Redesigning a minibinder for a barstar family protein

The target is a barstar family protein from Nannocystis, possibly a single domain of it.

Target sequence: MRATIDGSDLSSFQSFADAVARALAAQTGEPAYFGWHLESFEDCLCGGFIGRPPYEIVVDNADAMFVGFGHAGLVRYVDETMDREYPPTVKITDPTELEFRDWYVTTRRAAEAGAGPTLLDYIFKVVEPLGSSLTLRARDGRVLRSTAGADSVP

Starting binder: MPYTEEDVERYQRYYDKYLNKLLNLIAANEDGDPDVDRLIEGARIFLEYAARKLAEAEEDVRRQAQ

Predicted structure:
Amino acid sequence: MRATIDGSDLSSFQSFADAVARALAAQTGEPAYFGWHLESFEDCLCGGFIGRPPYEIVVDNADAMFVGFGHAGLVRYVDETMDREYPPTVKITDPTELEFRDWYVTTRRAAEAGAGPTLLDYIFKVVEPLGSSLTLRARDGRVLRSTAGADSVP
Amino acid sequence: MPYTEEDVERYQRYYDKYLNKLLNLIAANEDGDPDVDRLIEGARIFLEYAARKLAEAEEDVRRQAQ
């Protein structure tokens, strides 16, 4: 099942996830919500919550995503996600949720140092194991990055 | 492709995950904090997704067994 989205105005993980959900939901009439963090996005892709996997996700005009979804983009993603998902008024007692929070803290620290995966790298890591594909295309149609290496086959 | 018993087990785990998250958030939100209300809404949407997929997968497995 194919989702083709415009990458020119994607400024955050939330905007990317919403664009993917909207492109899939337009084909099925289902609600267009994939959540706004990597875990919920993974659950939607793995569970096939809109339509059915495998998915082909194509992002056109993706040139700016390589800058906006780098390590600085990952820091912003972590800050926004922790602020939204772990408000100080909610006490976290579930060990699994504490484990997720610890992961965000560690990931933020690495990204601040310019180390480890970028936000874009994490998005690709979510998509690849599920047999789905993600392809980023430049404005001129050149493949900038792909899970399947689809641009390498004539 | 029809769903399998593995899919039923996976959707059951998703259902249980989001039901538990929803109930915990409701219990934590006695004061009606809007930030927690937003989390409740997200969990409810995902629970509805999981419930629908679980039902579809259970139906496919039942039909394959006949």

Every structure and effect here is computed, and none has been confirmed by experiment.

Q: Does P2E/R52K weaken the interaction between binder and target?

A: No, the predicted interaction is essentially unaffected, so the starting design remains the incumbent. E2 gains a salt bridge to target R52. The binder's K52 keeps the salt bridge to target E30 but drops arginine's hydrogen bond to the target F49 backbone. Gains and losses may cancel.

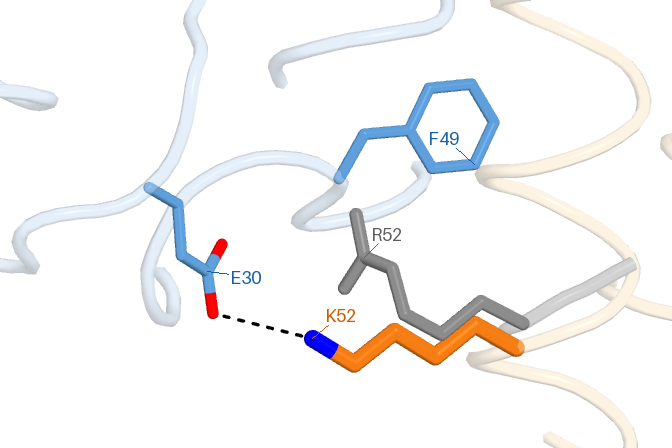
R52K near target E30 and F49, with the old side chain gray, the new one orange and target residues blue. Each close-up shows one of several predicted models, with close polar atoms joined by dashes; only those that persist from model to model count as bonds in the text.

Q: Does L39M/Y49W/K53S hurt or help binding?

A: It hurts predicted binding badly, leaving no reliable pose. L39 rested against target E85 and P87, while binder Y49 and K53 hydrogen-bonded to the target backbone and packed against its F49. Tryptophan lacks tyrosine's hydroxyl and serine lacks lysine's reach, so either could be responsible.

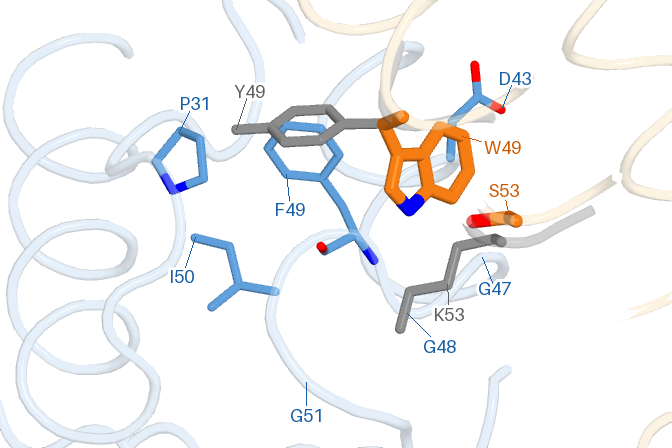
Y49W and K53S near target P31, G48, F49 and G51.

Q: How does N20Y/I45M affect the bound state?

A: The modelled bound state is about as stable as before, and the incumbent stays. Y20 adds a hydrogen bond and packing with target D94, and M45 meets target Y33 as isoleucine did. Contacts with target R52 and T89 fade, perhaps offsetting the gain.

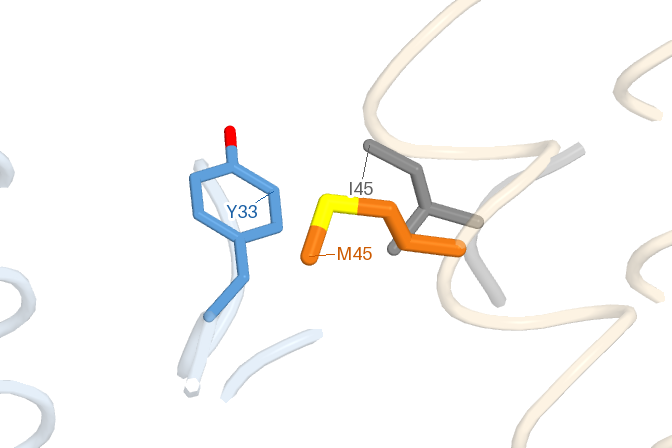
I45M beside target Y33.

Q: Is K17W/V36H an upgrade?

A: No, a large predicted downgrade, with no dependable placement of the binder. Tryptophan cannot replace K17's salt bridge to target D43, and histidine is more polar than the valine that touched target V90. Either change could matter.

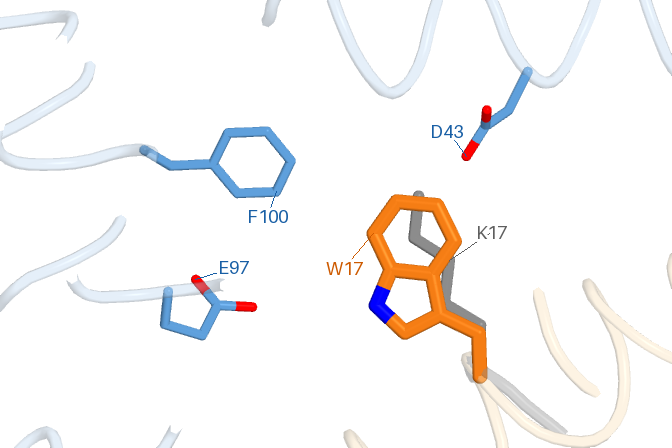
K17W overlaid on the earlier pose, near target D43, E97 and F100.

Q: Does D33E/F46R weaken the interaction?

A: Yes, the predicted interaction weakens sharply and the pose becomes uncertain. Binder D33 hydrogen-bonded to target T89. F46, on the binder's second helix, lay against a patch including target Y33, C44 and F49, where burying a charge is plausibly costly.

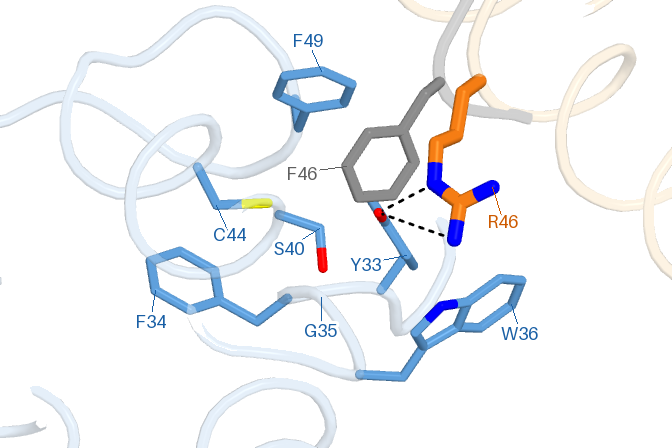
F46R among target Y33, W36, C44 and F49.

Q: Does Y18N/F46I hurt or help?

A: It hurts greatly in the prediction, which finds no convincing complex. Asparagine may be too short to keep Y18's hydrogen bond to target D43. Isoleucine is hydrophobic, but its branched shape may fit poorly against target Y33 and F49.

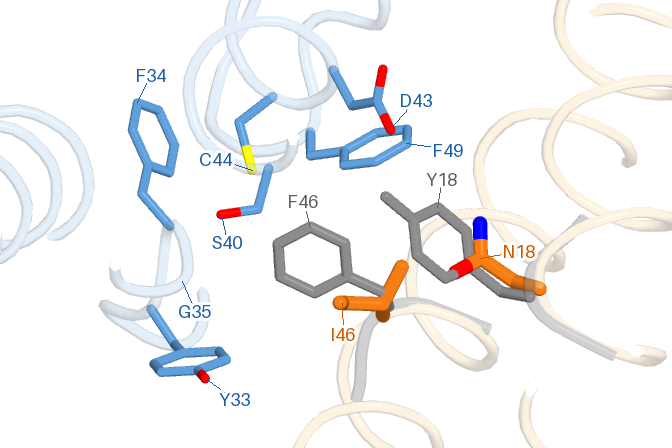
F46I and Y18N overlaid on the earlier pose, near target Y33, D43 and F49.

Q: What does R10M/G42F do to the bound state?

A: The modelled bound state is stabilised, and this variant becomes the incumbent. M10 gives up arginine's hydrogen bond to the target C46 backbone and only grazes the surface. At binder position 42, glycine hardly reached target Y33, whereas phenylalanine packs against both Y33 and W36. Covering these aromatics is the likelier source of the gain, though the edits are not separated.

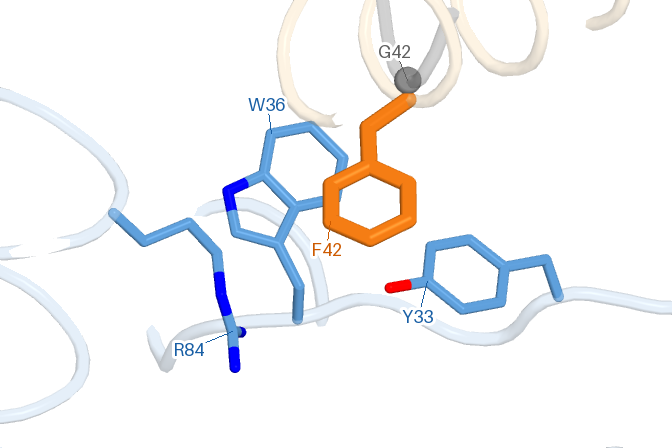
G42F beside target Y33, W36 and R84.

Q: Is Y11L/L25V/F42A an upgrade?

A: No, a steep predicted downgrade, without a trustworthy pose. Leucine cannot make Y11's hydrogen bond to the target G47 backbone, and alanine removes the ring that covered target Y33 and W36. L25 had no stable contact, so the other two edits look more suspect.

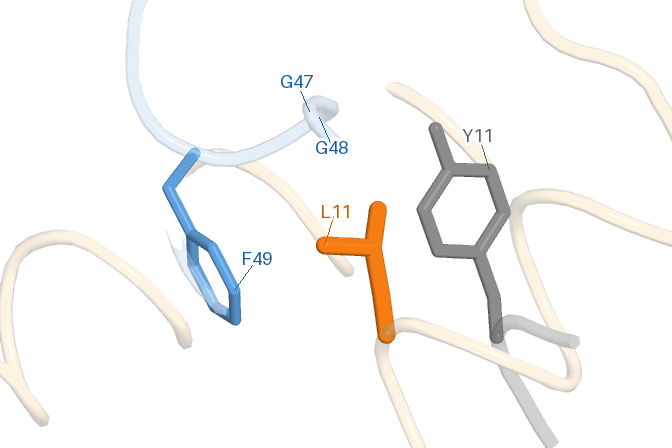
Y11L near target G47, G48 and F49.

Q: Does I26V/F46M/Y49R weaken the interaction?

A: No, the predicted interaction tightens greatly, making this the incumbent. Binder Y49 hydrogen-bonded to the backbone of target Y33, while R49 reaches the backbones of target P31, Y33 and F49. Arginine's several donors suit a loop offering carbonyl oxygens, which may explain the gain. M46 touches less than phenylalanine did but keeps target Y33, C44 and F49. Position 26 stays off the interface, and no single edit can take the credit.

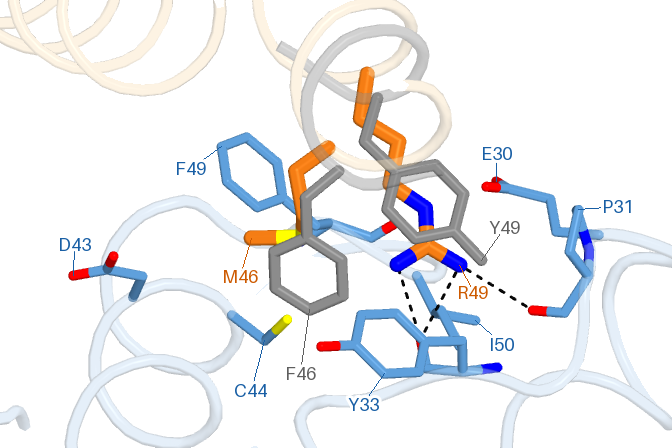
F46M and Y49R near target P31, Y33, C44 and F49.

Q: Does Y3R/Y14T/R49Y hurt or help?

A: It hurts predicted binding severely, and no clear pose emerges. Binder Y3 had no lasting contact. Threonine shortens the side chain that lay against target D43 and F49, and tyrosine cannot supply arginine's array of backbone hydrogen bonds. Both losses may contribute.

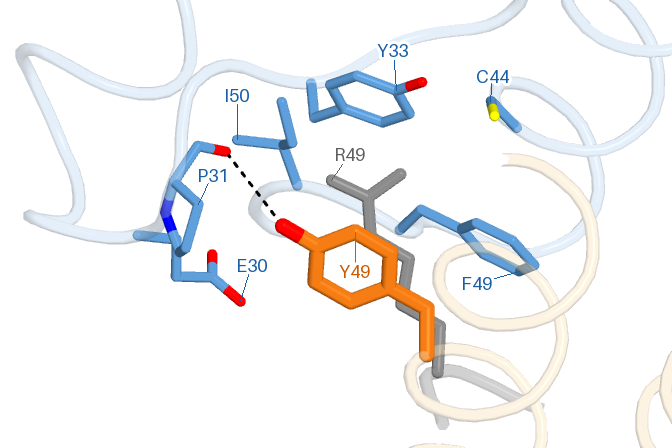
R49Y near target P31, Y33, F49 and I50.

Q: How would you characterise the impact of Y14L/R38K on the bound state?

A: The modelled bound state is destabilised, so the incumbent stands. L14 still meets target D43 but loses target F49, and K38 gives up arginine's packing against target W36. Binder R49 also loses a backbone hydrogen bond. Arginine's flat tip may suit the tryptophan ring better than lysine does.

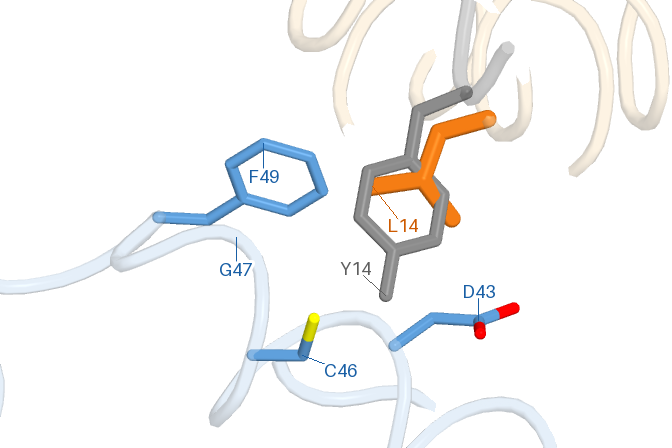
Y14L near target D43, C46, G47 and F49.

Q: Is Y3W/Y14S an upgrade?

A: No, a major predicted downgrade, with the binder's position unresolved. Since Y3 made no consistent contact, suspicion falls on S14. Like threonine, serine is probably too small and polar to cover target D43 and F49.

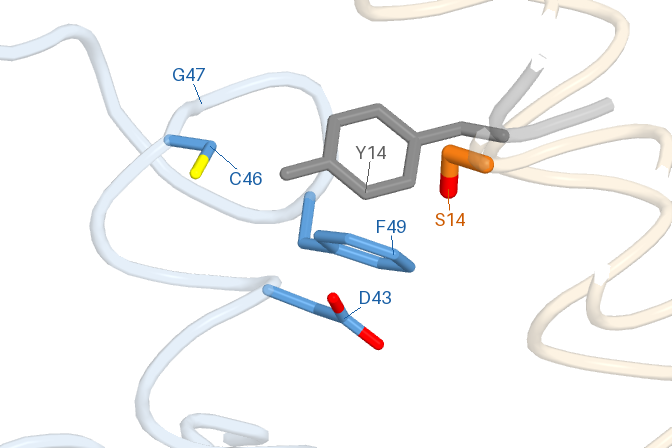
Y14S near target D43, C46, G47 and F49.

Q: Does Y14L/K21R weaken the interaction?

A: No, the predicted interaction tightens, and this variant takes over as incumbent. L14 now keeps contact with both target D43 and F49. K21 had a salt bridge to target E97, while R21 bridges both E85 and E97 and hydrogen-bonds to the E85 backbone. Nearby, binder N24 engages target K91. Y14L appears in both a loss and a gain, suggesting that leucine is tolerated and its partner edits make the difference.

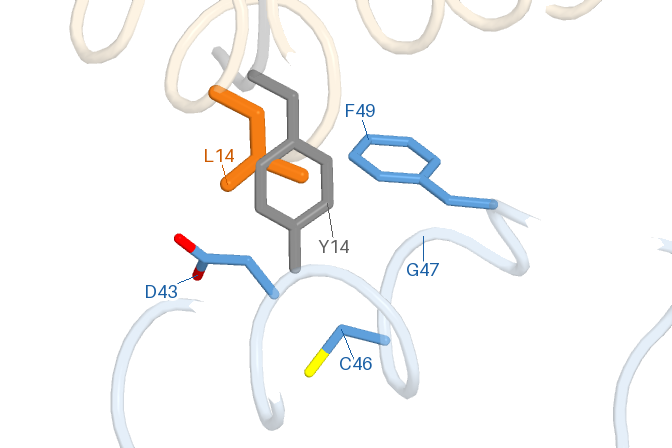
Y14L, in the variant with K21R, near target D43 and F49.

Q: Does L25P/L39F hurt or help?

A: It hurts heavily in the prediction, which settles on no firm pose. L25 now lies against target V90, and proline would probably disrupt the binder's first helix. Phenylalanine may also crowd the spot L39 fills beside target E85 and P87.

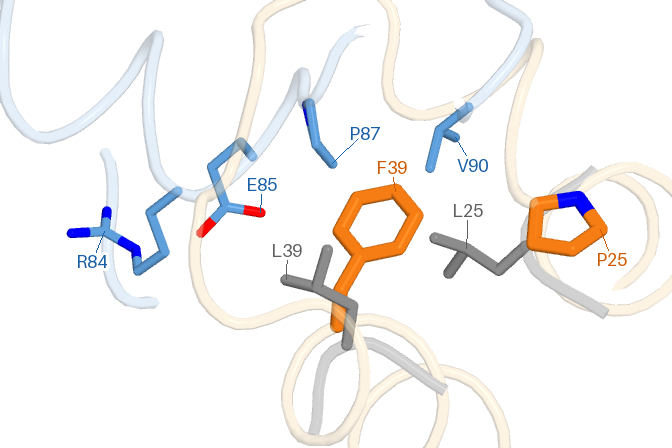
L39F and L25P overlaid on the earlier pose, near target E85, P87 and V90.

Q: What is the effect of M46A/K53H on the bound state?

A: The modelled bound state is strongly destabilised, with no credible arrangement left. Alanine likely leaves a gap against target Y33, C44 and F49. Histidine may fall short of the target G48 backbone, to which K53 hydrogen-bonded.

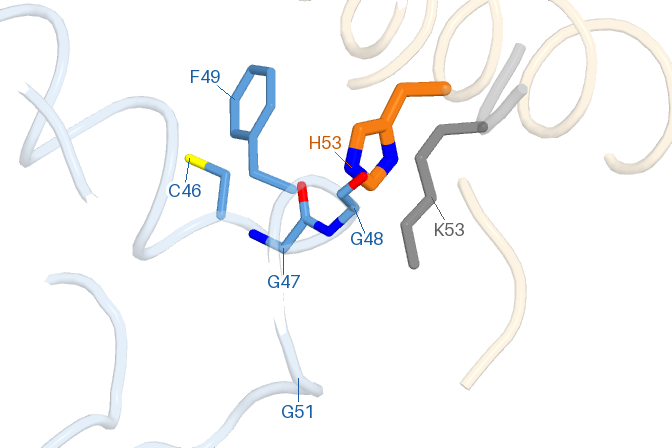
K53H near target G48, F49 and G51.

Q: Is N24Y/M46E an upgrade?

A: No, a large predicted downgrade, and the pose shifts. Y24 keeps a hydrogen bond to the target K91 backbone and trades the one to T93 for T89. E46 hydrogen-bonds to target Y33 but abandons C44 and F49, and binder Y11 and L14 lose target F49 too. A charge in this hydrophobic patch plausibly outweighs any new bonds.

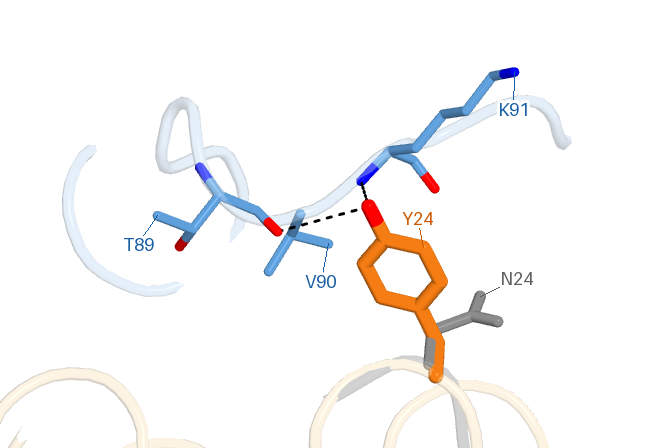
N24Y near target T89, V90 and K91, with the old binder overlaid on the new pose.

The best design overall carries R10M/Y14L/K21R/I26V/G42F/F46M/Y49R and is predicted to bind far better than the start.

Final binder: MPYTEEDVEMYQRLYDKYLNRLLNLVAANEDGDPDVDRLIEFARIMLERAARKLAEAEEDVRRQAQ

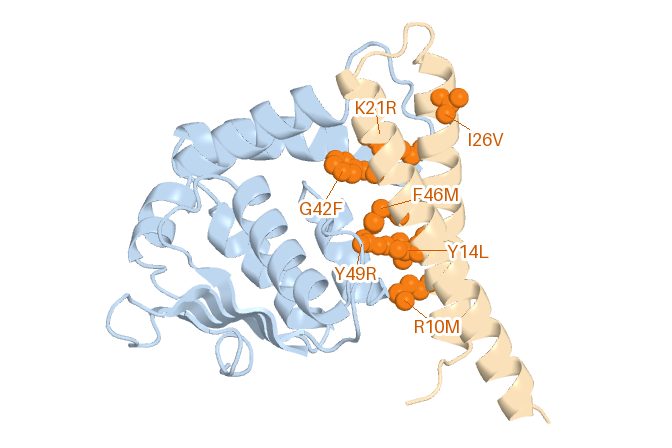
The final complex, with the target pale blue, the binder pale orange and changed side chains as orange spheres.

The predictions favor hydrophobic cover for target Y33, W36 and F49: phenylalanine at binder position 42, methionine or phenylalanine at 46, tyrosine at 11, and leucine or tyrosine at 14. Around that core they favor long, basic side chains. Binder R49 and K53 bond to the target's loop backbone and R38 lies against target W36, while K17, R21 and R52 pair with target D43, E85/E97 and E30 respectively. Binder Y18 adds a hydrogen bond to target D43, and leucines at 25 and 39 meet target V90 and P87.

The predictions disfavor variants with a charge, alanine or isoleucine at binder position 46, small polar residues at 14, or proline within the first helix. Every variant combines edits, so these preferences for individual positions remain inferences.